Target, a phasin family protein from Mesorhizobium sp.: MIWNAEEFRTPELLPFAKTGQKFMRATAALQAHSVRALLRCQIEGASFLKRRFEDDLKLLDKLTGGDEFVDAFDVFTNFVQNATSDYANEVGKFASIGAKFASETAGRVRKEAETTVDDMAAATLAT

Starting design, a 76-residue minibinder: SEEEEIEEEIEMLEEMREGFLEGKEELEEELEEDEDADPGTVVLKIAAIVDNFVMATAPQIMIERKEEKLEEVKEQ

Backbone model:
Amino acid sequence: MIWNAEEFRTPELLPFAKTGQKFMRATAALQAHSVRALLRCQIEGASFLKRRFEDDLKLLDKLTGGDEFVDAFDVFTNFVQNATSDYANEVGKFASIGAKFASETAGRVRKEAETTVDDMAAATLAT
Amino acid sequence: SEEEEIEEEIEMLEEMREGFLEGKEELEEELEEDEDADPGTVVLKIAAIVDNFVMATAPQIMIERKEEKLEEVKEQ
């Protein structure tokens, strides 16, 4: 029972315990922010694949459809043009998601640093 | 001649079909070899693999139609 002295805390250590708690919460918030960005990328990727596969099915339907004879060259050319546009747009969307994530991450880190400095200043004044 | 023109068109379409199938195979190999590809690159390559395979179907259908026309011309 002698080592119960570690339960003894001076009042001066309470502000540092709260700073540590805020640091752990900030770390968890940054982790959640990163997971959110990954999920947005996965959702966008899934949407893109869905669009490409839907266009693939439309191409096959047009080439094998029985309603009207369609010039296969024109159908093929339009498919390639649309696919090319979709790929270019998708690269841009992934770049935009990455840029937004970087900007938001920098803002969060700066805000947490400012909060930590303010908390340390307040703790100093309290002594 | 009409027969020679149709046969040349079929040969061009066969080369086009082979080109799309080779593109599909190259992309499949790239995916297998690149263990460190980012998720966006993987998605773009999967889509391109399927697009190349589907695009090979168009020249295959055109070849079939050209072969039917060739038989009609030969029966004249």

The site is helical and mostly hydrophobic, with a polar patch formed by target R52, D56 and Y87. Binder helix 2 makes nearly all the contacts. Every structure and effect here comes from prediction, and no binding has been measured.

## Variant 1: M62->I

Binder M62, on helix 2, rests against target A72. Isoleucine is predicted to be neutral and is not kept. It reaches target L63 and F69 as well as A72, so extra contacts need not bring a gain.

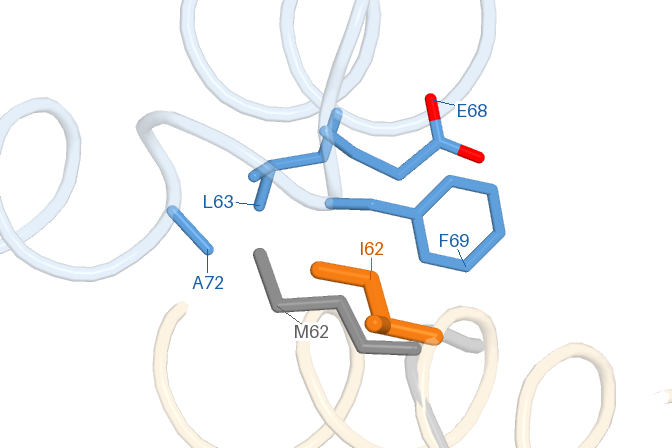
M62->I near target L63, E68, F69 and A72 (blue), with the old side chain (gray) overlaid on the pose of the new one (orange). In every panel, a dashed line is a polar contact in that particular model; the description keeps to bonds found in a majority of the models.

## Variant 2: D51->S

Binder D51, on helix 2, forms a salt bridge with target R52 and a hydrogen bond to Y87, close to the like-charged D56. Serine is predicted to be deleterious. The binder can no longer be placed reliably, plausibly because a short, uncharged side chain cannot replace the salt bridge.

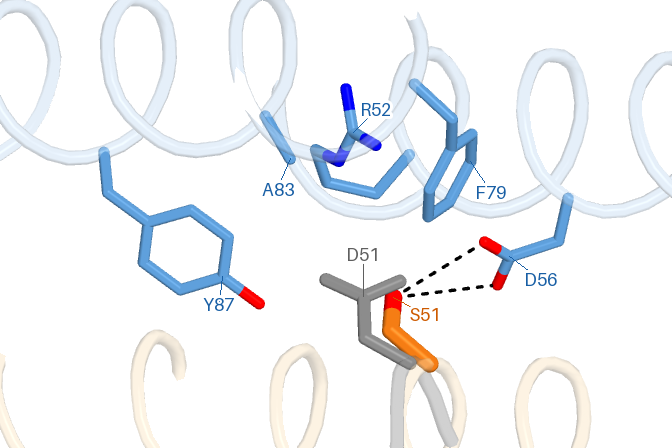
D51->S with target R52, D56, F79, A83 and Y87.

## Variant 3: V43->T

Binder V43, on helix 2, touches target G45, F48 and L49. Threonine is predicted to boost binding, and this becomes the current lead. It keeps target G45 and L49 but loses F48. A hydroxyl on a valine-sized side chain may suit a partly exposed spot, though the contacts do not explain the gain.

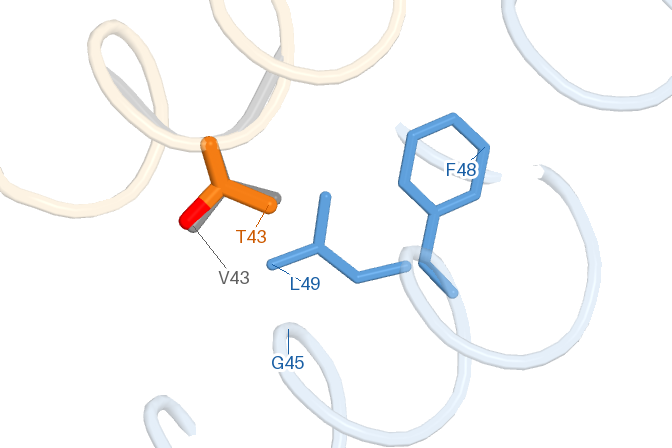
V43->T beside target G45, F48 and L49.

## Variant 4: F20->Y

Binder F20 reaches from helix 1 to target F76. Adding a hydroxyl is predicted to be neutral, so the lead stands. Tyrosine has no stable contact and binder I61 leaves target L63, suggesting that neither interaction is essential.

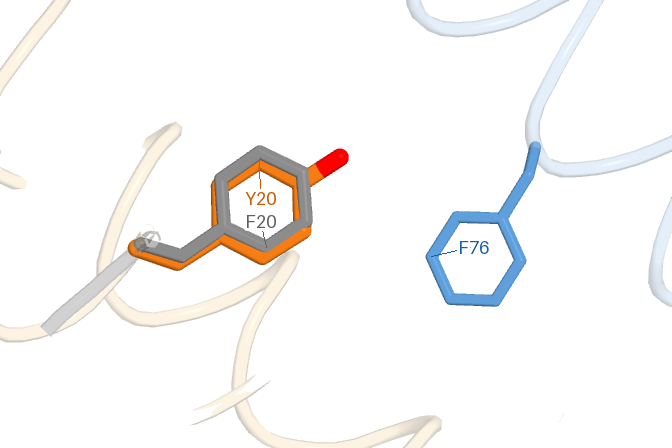
F20->Y with target F76.

## Variant 5: T43->Q and V54->N

Binder T43 touches target G45 and L49, while V54, further along helix 2, meets target D56, L59 and L60. The pair is expected to reduce affinity. Glutamine only grazes target C41, Q42, G45 and F94, and asparagine grazes F53 and D56. Contacts shift elsewhere too. Looser packing is a likely cause, but either mutation could be responsible.

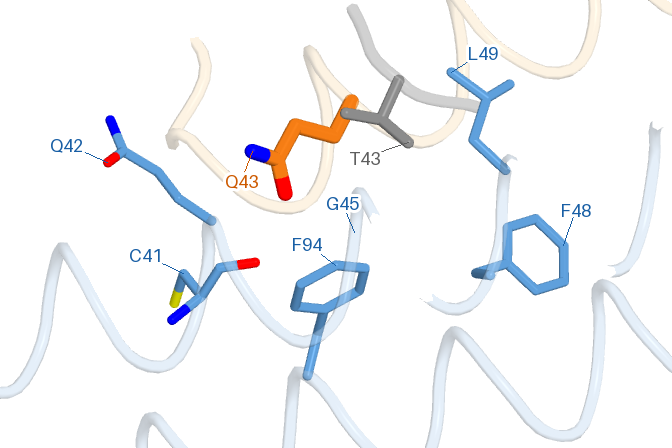
T43->Q among target C41, Q42, G45, F48, L49 and F94.

## Variant 6: T57->N and K66->R

On helix 2, binder T57 contacts target L60, and binder K66 has no regular partner. These mutations are predicted to diminish binding. Asparagine loses target L60, while arginine finds F69. The lost packing may outweigh the new contact, although the effects are not separated.

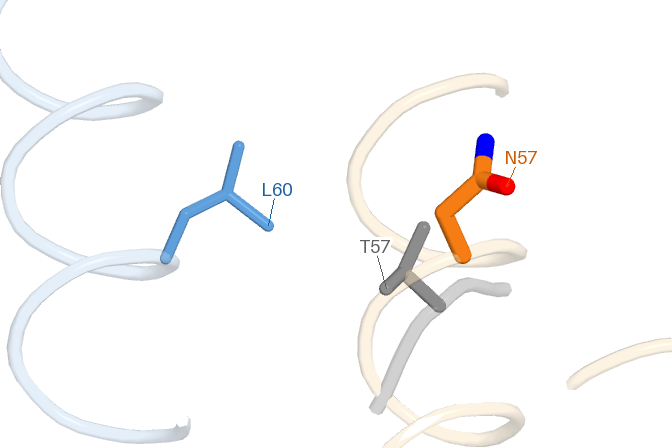
T57->N with target L60.

## Variant 7: I6->L

Binder I6, on helix 1, makes no lasting target contact. Leucine is expected to leave affinity about the same and is not adopted. It also stays off the interface, which probably explains the result.

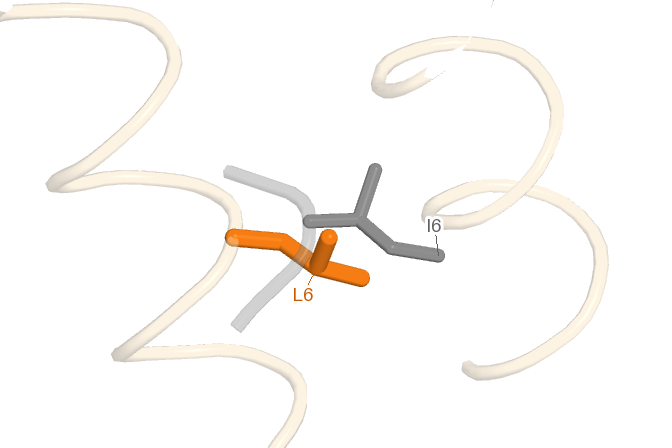
I6->L, with no target residue near enough to draw.

## Variant 8: L44->Y and T57->V

Binder L44, on helix 2, lies against target F48, Y87 and E90, and binder T57 against target L60. The combination is predicted to be deleterious. Tyrosine retains only target Y87, valine keeps L60, and binder M16 loses target F76. The rigid ring may fit less well than leucine, but it is not tested alone.

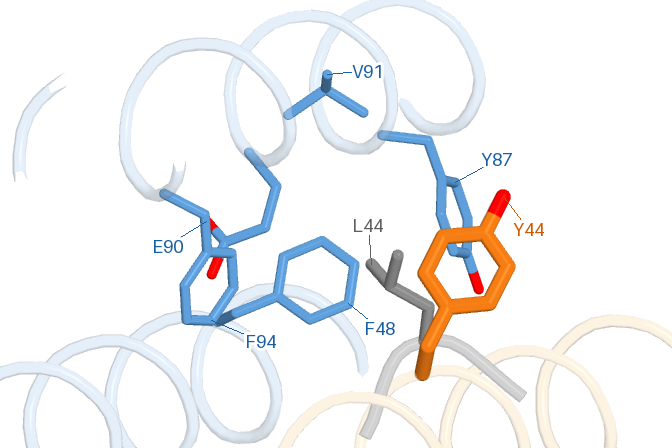
L44->Y with target F48, Y87, E90, V91 and F94.

## Variant 9: F20->I and D51->Q

Binder F20 touches target F76, and binder D51 links target R52 and Y87. Changing both is expected to reduce affinity. Isoleucine still meets target F76. Glutamine hydrogen-bonds to target R52 and touches F79, but the salt bridge and Y87 bond are gone. That fits a preference for aspartate, though F20->I may contribute.

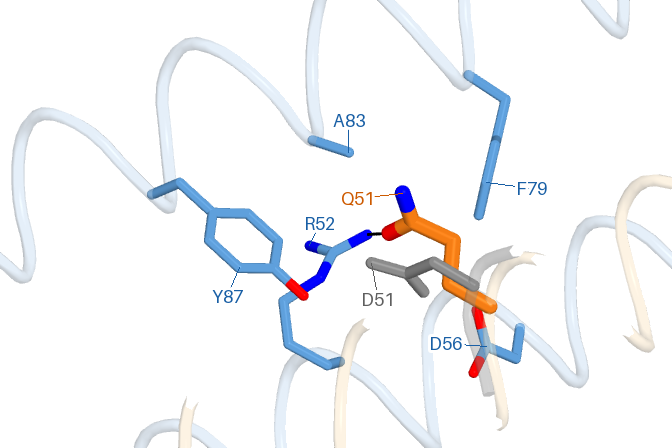
D51->Q with target R52, D56, F79, A83 and Y87.

## Variant 10: L44->Q and M62->L

Binder L44 contacts target F48, Y87 and E90, and in the current lead binder M62 contacts target A72 and F73. The pair is predicted to diminish binding. Glutamine drops target E90 and leucine drops F73. Binder F20 also leaves target F76, while binder P59 and I61 gain contacts. Weaker hydrophobic packing at either mutated position could be the cause.

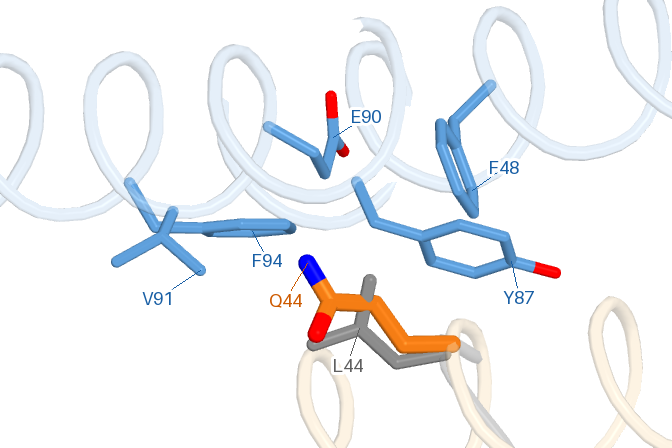
L44->Q with target F48, Y87, E90, V91 and F94.

## Variant 11: M16->L and A47->Y

Binder M16, on helix 1, touches target F76. Binder A47, on helix 2, nestles against target F48, R52 and Y87, with a backbone hydrogen bond to Y87. This variant is predicted to be strongly deleterious. No reliable binding mode emerges. Tyrosine probably overfills the alanine's space, although M16->L cannot be excluded.

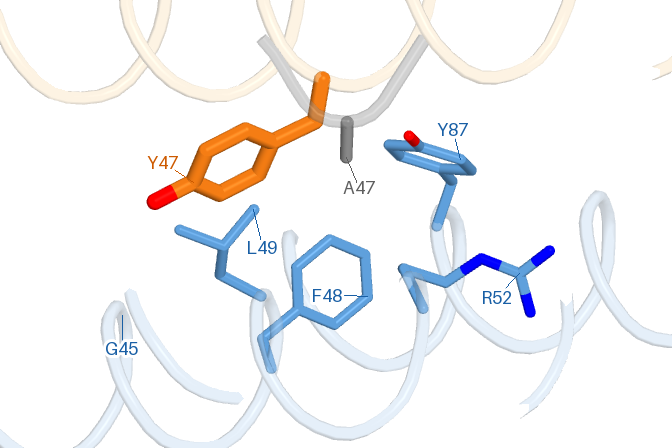
A47->Y with target G45, F48, L49, R52 and Y87.

## Variant 12: P59->L and M62->I

Binder P59 sits within helix 2 without a stable target contact, and binder M62 touches target A72 and F73. Together the mutations are expected to enhance affinity greatly, and both join T43 in the current lead.

Both new side chains meet target F76, and isoleucine keeps A72. Binder L13 gains target F73 and binder M55 gains target V80, while some contacts of binder M16, L44 and A47 go. Proline disrupts helical hydrogen bonding, so leucine may steady the helix while adding hydrophobic surface. The neutral result for M62->I on the starting design points toward P59->L, but the two may depend on each other.

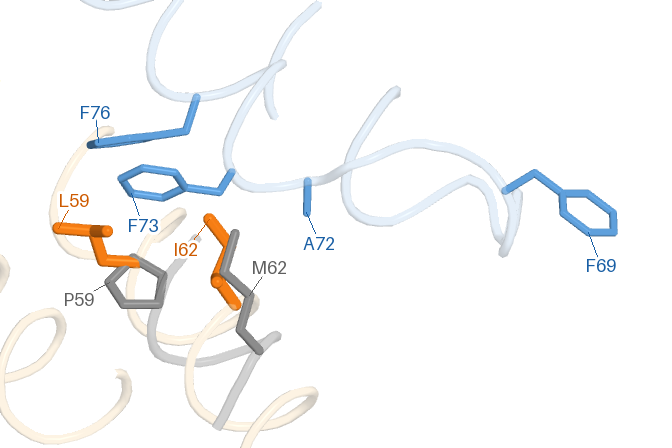
P59->L and M62->I with target F69, A72, F73 and F76.

## Variant 13: A47->G and A58->M

Binder A47 now touches target F48 and Y87, and binder A58, also on helix 2, touches target F76. The pair is predicted to diminish binding sharply. Glycine keeps only the backbone bond to target Y87. Methionine adds target L59, L60 and L63, while binder I61 loses target L63. Glycine may cost packing and helix stability, or methionine may crowd the interface.

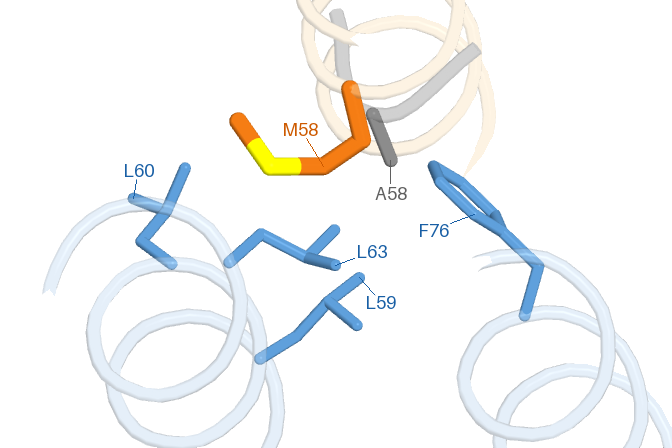
A58->M among target L59, L60, L63 and F76.

## Variant 14: E64->N

Binder E64, on helix 2, has no consistent target partner. Asparagine is predicted to be neutral, leaving the lead unchanged. It finds no partner either, so this charge seems unimportant to the interface.

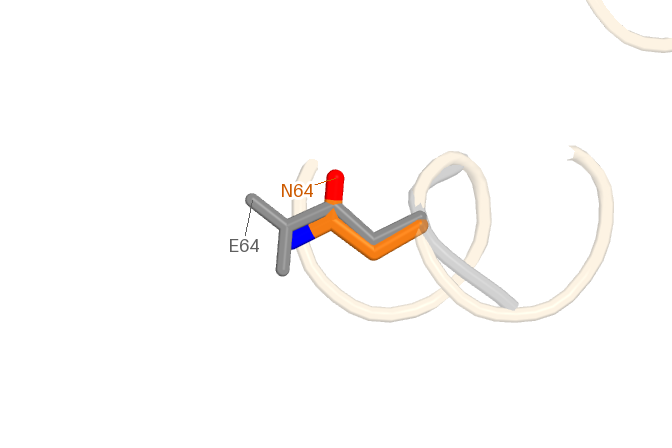
E64->N, with no target residue close enough to show.

## Variant 15: A48->G and R65->Q

On helix 2, binder A48 meets target Y87 through packing and a backbone hydrogen bond, and binder R65 bonds to the backbone of target L63. The combination is predicted to be neutral and is not kept. Glycine preserves the backbone bond, while glutamine just brushes target L63 and A72. Both original side chains appear dispensable.

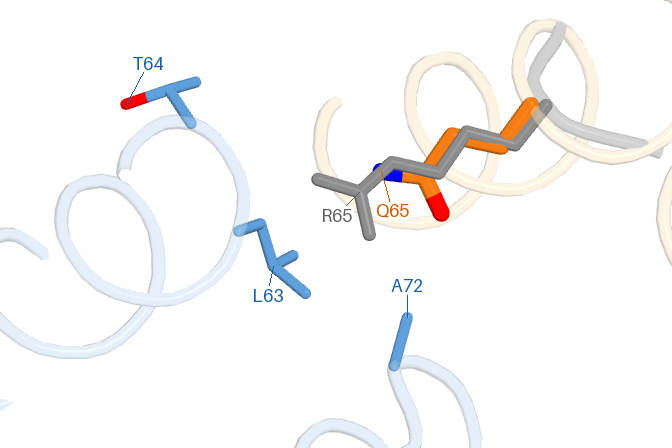
R65->Q with target L63, T64 and A72.

## Variant 16: D51->E

Binder D51 pairs with target R52 and both touches and hydrogen-bonds to Y87. Glutamate is expected to reduce affinity. It retains these interactions and now presses against target R52 and D56, while binder A47 loses target F48. Charge alone seems insufficient: the longer chain may crowd the patch and worsen repulsion from target D56.

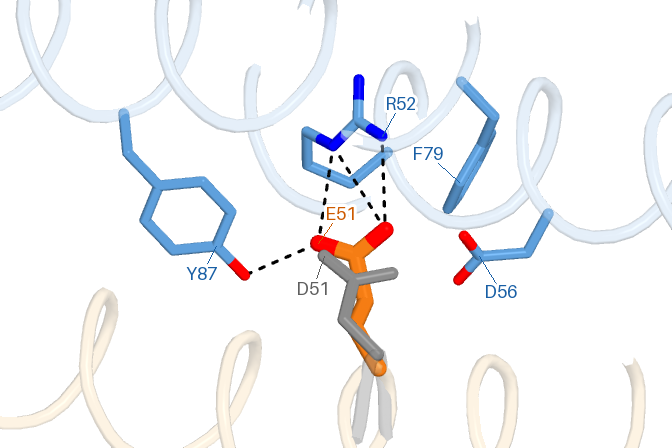
D51->E with target R52, D56, F79 and Y87.

## Variant 17: A48->G

Binder A48, which lies against target Y87, is now mutated alone. Glycine is predicted to be neutral, and alanine stays. The packing goes but the backbone bond to target Y87 survives, suggesting that the methyl adds little.

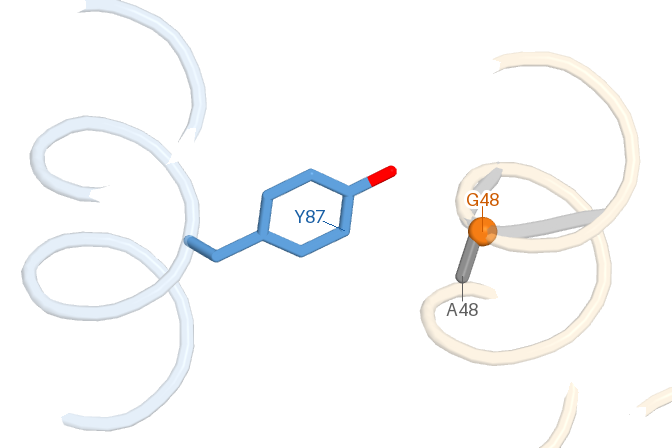
A48->G beside target Y87.

## Variant 18: R65->Y

Binder R65 donates a hydrogen bond to the backbone of target L63. Tyrosine is expected to have little effect on affinity and is not adopted. It makes no persistent contact, again implying that this bond is optional.

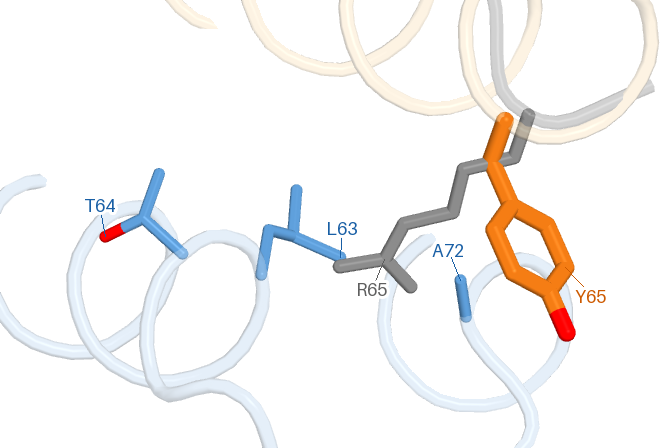
R65->Y with target L63, T64 and A72.

## The final design and what the target wants

The best design is variant 12, carrying V43->T, P59->L and M62->I, and it is predicted to bind far better than the start.

Final sequence: SEEEEIEEEIEMLEEMREGFLEGKEELEEELEEDEDADPGTVTLKIAAIVDNFVMATALQIIIERKEEKLEEVKEQ

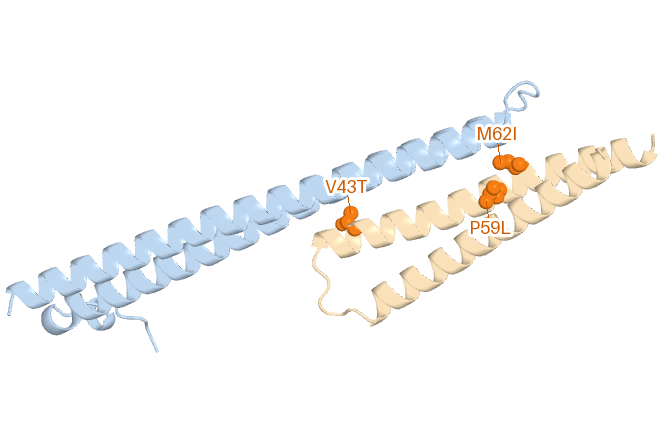
The final complex, with the target pale blue, the binder pale orange and the side chains changed from the start as orange spheres.

The predictions favor a helix 2 with a hydrophobic face around a closely fitted charge. Binder position 51 prefers aspartate, facing target R52 and Y87, and neither serine nor glutamate matches it. Threonine is favored at binder 43, by target G45 and L49. The largest predicted gain comes from leucine at binder 59 together with isoleucine at 62, which join binder M55 and A58 around target F76.

On the less direct evidence of paired mutations, the predictions also favor keeping binder L44, V54 and T57, with small alanines at 47 and 58. They argue against bulk at those alanines, glycine at 47, proline at 59, tyrosine at 44 and amide side chains at 43, 44, 54 or 57. Binder positions 6, 48, 64 and 65 tolerate the substitutions tried, as does 20 with tyrosine, but offer no predicted gain.